The target is the UPF0235 protein Dalk_4809 from Desulfobacterales: MMPGLVAEKDGGLVFPIKVLPRSSVNAVVGLQDGALKIKLKAPPVGGAANKMCIQFLAKTLKLPKSSIKILSGETGRSKQIMVRPREEGSKKELARLRKIIEELAV

The starting nanobody, numbered sequentially along its chain, is: EVQLVESGGGLVQTGGSLRLSCTASGSLSSFGNMGWYRQVPGTQYELVAGITLDGSTYYEDSVKGRFTISRDNAKNTLYLQMNSLKPEDTGMYYCAGREVDTGERSWGQGTQVTVSS

Predicted starting complex, target first:
């Protein structure tokens, strides 16, 4: 269990990320300063990196894109992400998502 | 390209200790975050402990307080100190590291840990 990486809020999970745009790959590359460090191919312009970030997280967490929101940091590299389970109120889904997110940090 | 090689596994009695080592053939700095995984045959890999490039550490609940992960970049070695071992800690232990450029995980070949009653 990784203390402080993932918080439960409003039936979803909140976690910080740090985005490196204009990369050669879309990948989680670890943890930096308590945030998931994510490389994205998209350029650092407007919504391109944000759109690719949501697509990447949706695929990685096996969630629809609508279940993922950027809560803060839309214009910066450091962002707060909220994800919600496919089934509202599912504790089993929250545990699955938390485990995947925490394991991505390593 | 950079290879990870584990050592330090073996047979130990309940309550005993082992120190696992994972040595990189090149520079350990090729990896950002690193960790130790374990597998009981027929099961999935389980993250046991992780360490980030900035030194933050992570432990699975069942090992917290008993295991300590550490990283020595000068010696190109990742360690797992395993104390107060229990039979349920038995398994094949793998060192893994995330390449800083690609995010791909490189794995060692594993070292067996067997804890007897």

All structures and binding effects described here are computed, and none is measured.

What happens when the nanobody takes D54K and Y59F in CDR2, with R98W and D101Q in CDR3? The variant scores below the starting design, which remains the parent. Neither is placed reliably on the target, so contacts cannot explain the difference.

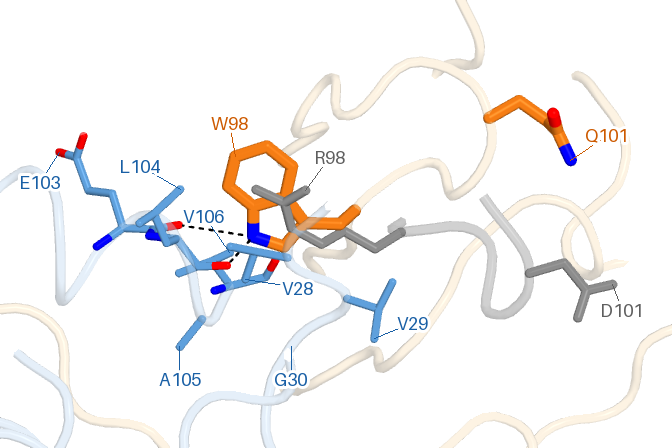
Binder substitutions R98W and D101Q with target V28–G30 and E103–V106; old side chains are gray, new ones orange and target residues blue. Dashes in these pictures mark polar contacts in a single prediction; only those that persist from model to model count as bonds in the text.

How do G50M and Y58M in CDR2 fare with E99D and D101F in CDR3? Predicted binding is improved, and this becomes the parent. A credible pose appears: binder M50 rests against target A105 and V106, and the backbone of binder F101 hydrogen-bonds to target K39. Binder M58 and D99 graze target P3 and V29, respectively. Methionine plausibly supplies nonpolar surface that glycine lacked, though no single substitution can be credited.

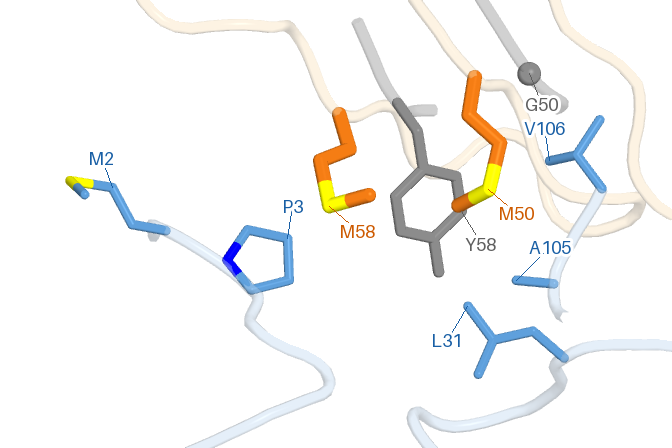
Binder Y58M and G50M with target M2, P3, L31, A105 and V106.

What does N33F do in CDR1? It scores far below the parent. The asparagine lay against target L31 and A105 and hydrogen-bonded to the A105 backbone; with phenylalanine, the pose becomes uncertain. The ring cannot make that bond and is probably too bulky.

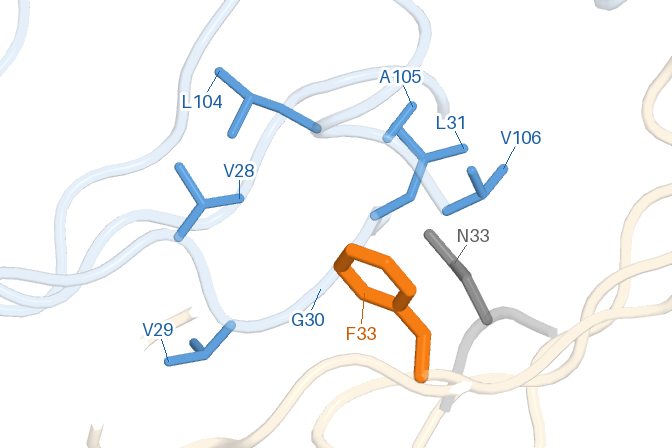
Binder N33F with target V28–L31 and L104–V106.

What about N33S and M34I in CDR1, with R98I and V100I in CDR3? This trial comes out far behind in the prediction, with no dependable pose. Binder M34 and V100 made only slight contact, but R98 hydrogen-bonded to the backbone of target L104 and lay against V106. Isoleucine cannot supply that bond, which makes R98I one suspect.

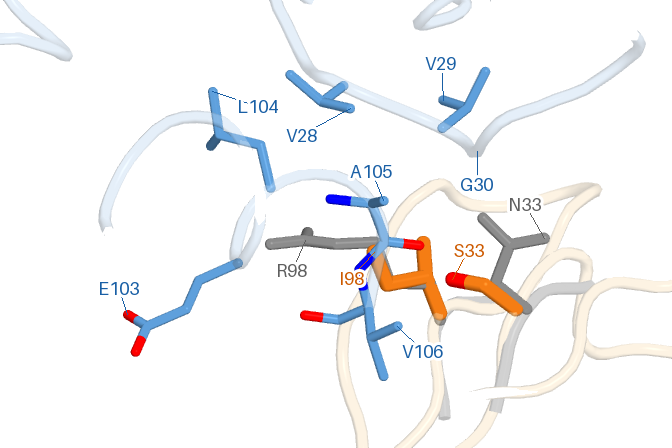
Binder R98I and N33S, overlaid on the parent's pose, with target V28–G30 and E103–V106.

And N33S alone? Predicted binding is greatly improved, and the substitution is carried forward. Serine keeps the hydrogen bond to the backbone of target A105 and adds one to that of L31. Binder M50 and T52 now meet target L31, and binder Y37 meets target V106, suggesting that the shorter polar side chain allows a closer fit. The previous trial's loss therefore seems to involve its other substitutions.

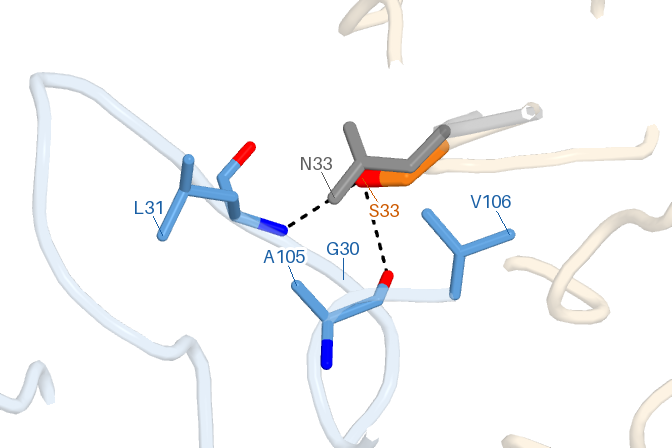
Binder N33S with target G30, L31, A105 and V106.

How does the design respond to G32Y and S33Y in CDR1, M58L in CDR2 and F101D in CDR3? It scores far below the parent, and its placement is no longer reliable. The serine that bonded to target L31 and A105 is gone, as is the methionine against target L5 and L31. Adjacent tyrosines may crowd CDR1, though their effect is not isolated.

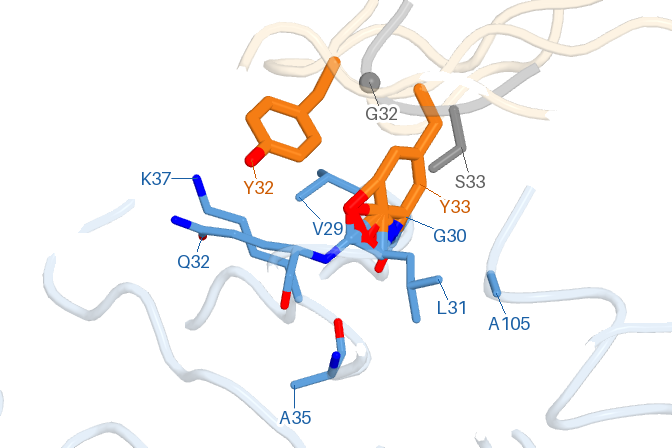
Binder S33Y and G32Y with target V29–Q32, A35, K37 and A105.

What follows from D54L in CDR2, with G97L, D99L and R105L in CDR3? Predicted binding is sharply reduced, and no trustworthy pose remains. D54L removes a like charge near target D33, but R105L gives up hydrogen bonds to the backbone of target E103 and V106. Leucine at binder position 97 may also crowd V106, which the glycine only brushed.

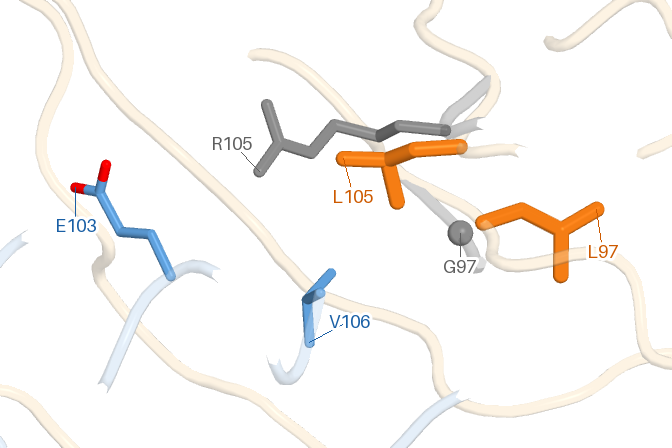
Binder R105L and G97L, overlaid on the parent's pose, with target E103 and V106.

Where do L28I in CDR1, T52S and S56G in CDR2, and F101Q in CDR3 leave the design? They put it ahead in the prediction, and all are kept. Binder positions 28 and 56 make no lasting contact before or after, S52 still meets target L31, and Q101 retains the backbone bond to target K39. Binder S33 gains contact with target G30 but loses its bond to L31, while binder M58 shifts from target L31 to G4. These exchanges do not clearly explain the gain.

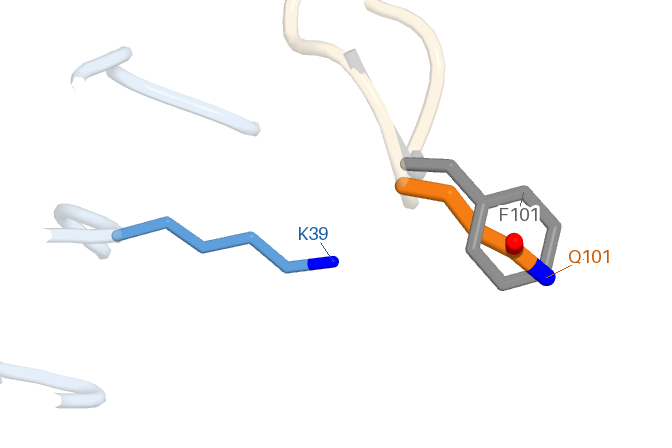
Binder F101Q with target K39.

What is the effect of S33P in CDR1? The variant scores far below the parent. Proline still touches target G30 but has no hydrogen-bond donor, and the bond to the backbone of target A105 disappears. Binder M50 and S52 also lose contact with target A105 and L31, respectively. A new bond from binder Y37 to target E103 evidently does not compensate.

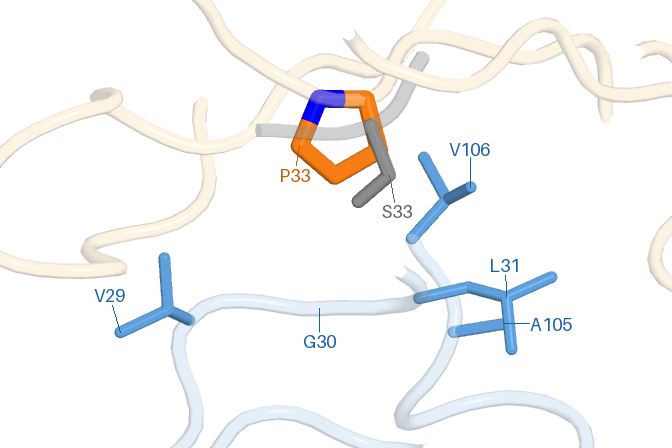
Binder S33P with target V29–L31, A105 and V106.

How does S52N in CDR2 compare? Predicted binding is reduced. Asparagine meets target L31 as serine did, and binder S33 and M58 regain their L31 contacts, but binder D54 loses its hydrogen bond to the backbone of target D33. The larger side chain may shift the loop, although the contacts are mixed.

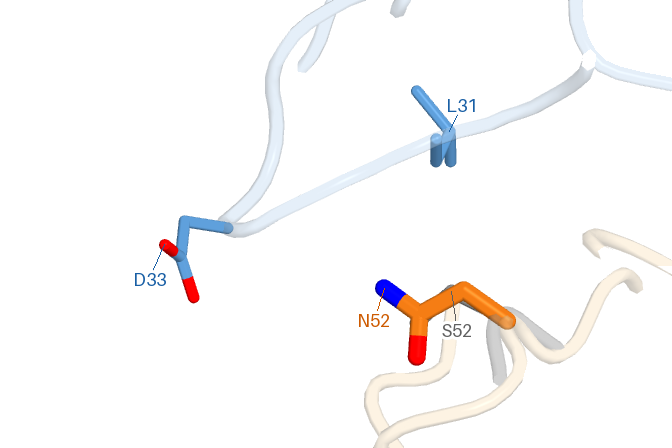
Binder S52N with target L31 and D33.

What does R105A do in CDR3? It comes out far behind in the prediction. The arginine lay along target V106 and hydrogen-bonded to the backbone of E103 and V106, whereas alanine holds no persistent contact. Binder Y37 also loses its bond to V106, though binder R98 gains one. A long, positive donor probably suits the exposed backbone oxygens where the target's helix and chain end.

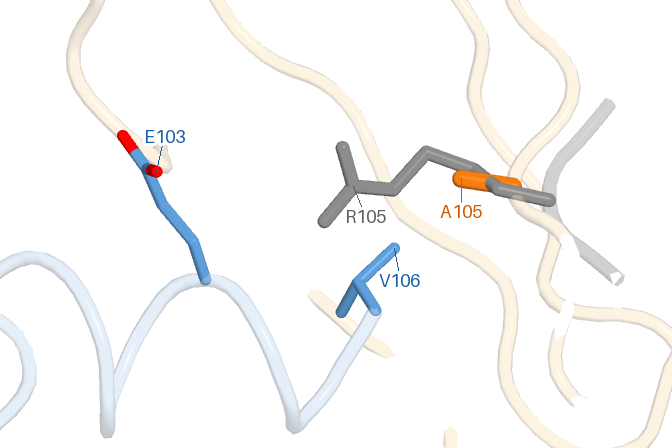
Binder R105A with target E103 and V106.

What about G32V and G35Q in CDR1, with A96F and G97I in CDR3? Predicted binding falls steeply, and the pose becomes uncertain. Binder G32 skimmed target V29–L31, while the other three skimmed target V106. Every replacement is larger, so those light contacts may mark places with little room.

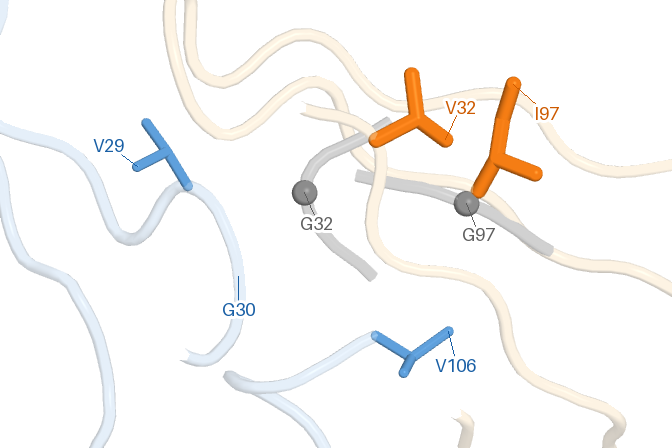
Binder G32V and G97I, overlaid on the parent's pose, with target V29, G30 and V106.

How do G32H and S33G in CDR1 fare with D99S and R105P in CDR3? They score far below the parent, without a credible pose. The side chains that bonded to the backbone of target A105, E103 and V106 are removed together. Losing binder R105 was already costly by itself and could account for much of this.

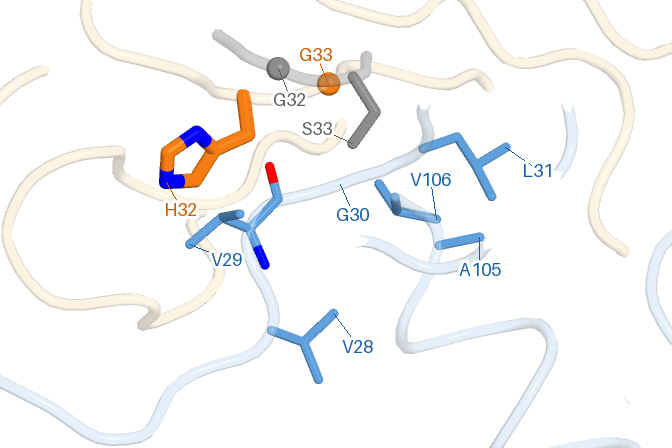
Binder G32H and S33G with target V28–L31, A105 and V106.

What comes of S33A and G35S in CDR1, S52I in CDR2 and Q101N in CDR3? Predicted binding is greatly reduced, and the binder has no settled placement. Alanine lacks the hydroxyl that likely bonded to target A105, while binder positions 35 and 52 grow beside target V106 and L31. Any of these could contribute.

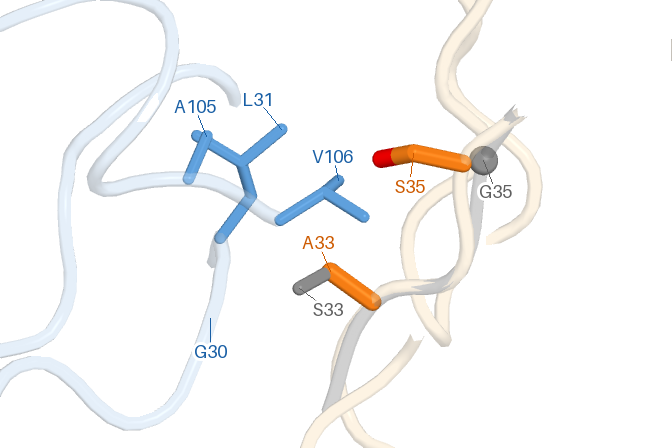
Binder S33A and G35S, overlaid on the parent's pose, with target G30, L31, A105 and V106.

How does R98H in CDR3 fare? It scores far below the parent. Histidine keeps the contact with target V106 and the bond to the L104 backbone, and adds contact with V29, but loses the bond to the E103 backbone. Being shorter and mostly neutral, it probably caps the helix end less well than arginine.

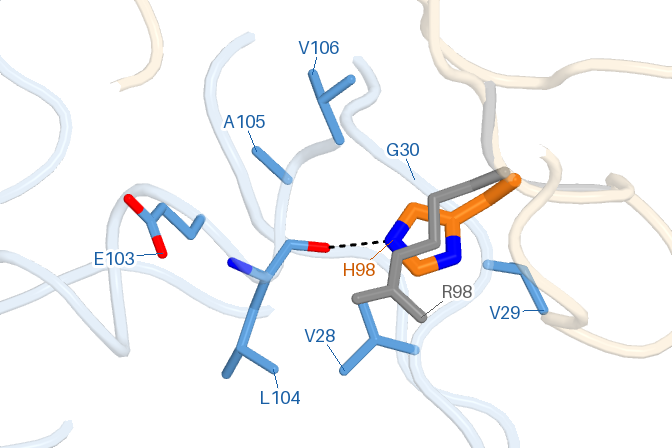
Binder R98H with target V28–G30 and E103–V106.

What happens with S33G in CDR1, Y59L in CDR2, and A96K and G103S in CDR3? The design lands far behind in the prediction, with no reliable pose. Binder Y59, A96 and G103 lightly touched target M1–P3, V106 and A27–V29, respectively. Losing the serine's bond to target A105 and fitting a lysine near V106 are both plausible causes.

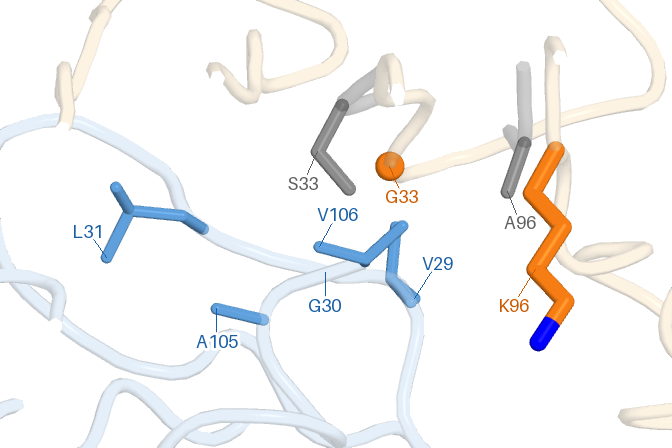
Binder S33G and A96K with target V29–L31, A105 and V106.

And G35L in CDR1, Y59H in CDR2, and G97R and G103K in CDR3? Predicted binding is much reduced, and the pose is again in doubt. Large side chains replace glycines that skimmed target V106 and A27–V29. Crowding or altered loop shape may be responsible, even though the hydrogen-bonding residues remain.

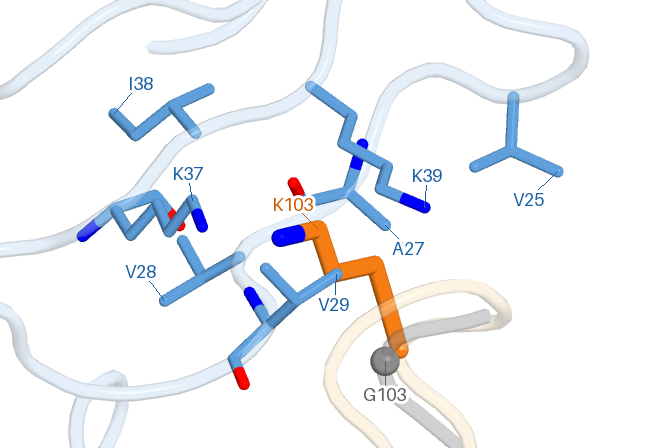
Binder G103K, overlaid on the parent's pose, with target V25, A27–V29 and K37–K39.

What does V100W do in CDR3? Predicted binding is essentially unchanged, so the parent stays. Valine grazed target V29 and K39, while tryptophan bonds to K39 through its own backbone. The ring finds no substantial packing, suggesting that bulk here is tolerated without being useful.

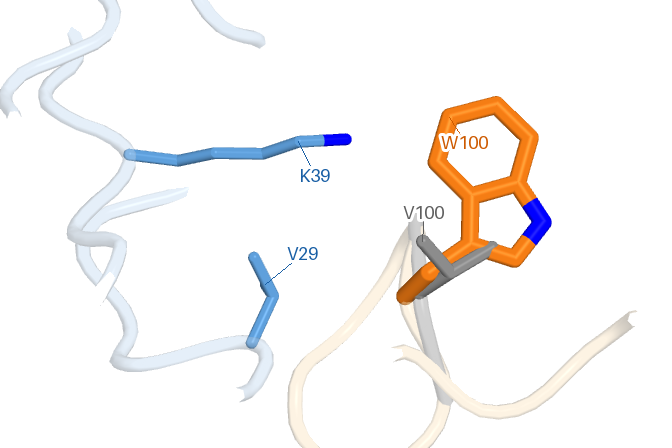
Binder V100W with target V29 and K39.

What results from M50G and S52D in CDR2, with Q101D and R105K in CDR3? The variant scores below the parent. Binder D101 gains a salt bridge to target K39, and D52 still meets target L31. However, glycine gives up most of the methionine's contact with target M2, L31, A105 and V106, and lysine keeps the backbone bond to target V106 but not to E103. Together, the losses appear to outweigh the salt bridge.

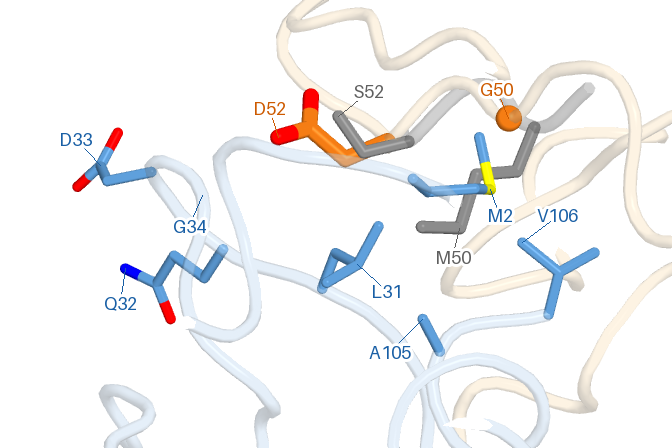
Binder M50G and S52D with target M2, L31–G34, A105 and V106.

The best design is the parent formed by adding L28I, T52S, S56G and F101Q. It scores far above the start and has a confidently modelled interface: EVQLVESGGGLVQTGGSLRLSCTASGSISSFGSMGWYRQVPGTQYELVAMISLDGGTMYEDSVKGRFTISRDNAKNTLYLQMNSLKPEDTGMYYCAGRDVQTGERSWGQGTQVTVSS

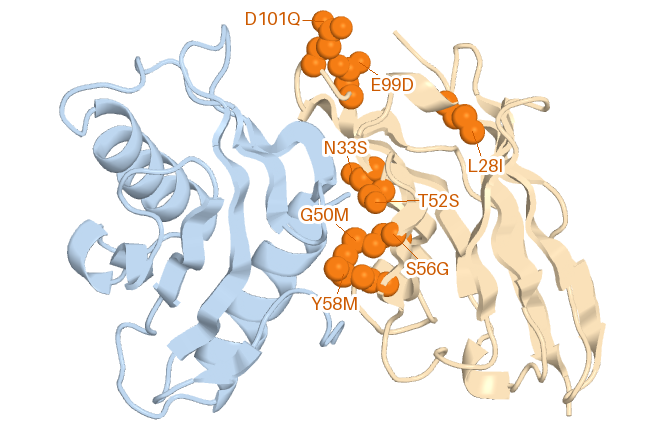
The final complex, with the target pale blue, the binder pale orange and side chains that differ from the start as orange spheres.

The predictions favor a binder that hydrogen-bonds to the backbone at the target's C-terminal end, E103–V106. That calls for a small polar donor at binder position 33, with serine the best tried, and arginines at 98 and 105, supported by framework Y37. Alongside these, flexible nonpolar binder M50 covers target M2, L31, A105 and V106, and M58 covers target G4, L5 and G34, although neither methionine is tested alone. Serine is preferred to asparagine at binder position 52, beside target L31. Binder position 101 reaches target K39 through its backbone, so its side chain seems less constrained.

The predictions disfavor rings at binder position 33 and shorter replacements for either arginine. They also argue against enlarging binder G32, G35, A96, G97 or G103, though that evidence comes only from combined substitutions.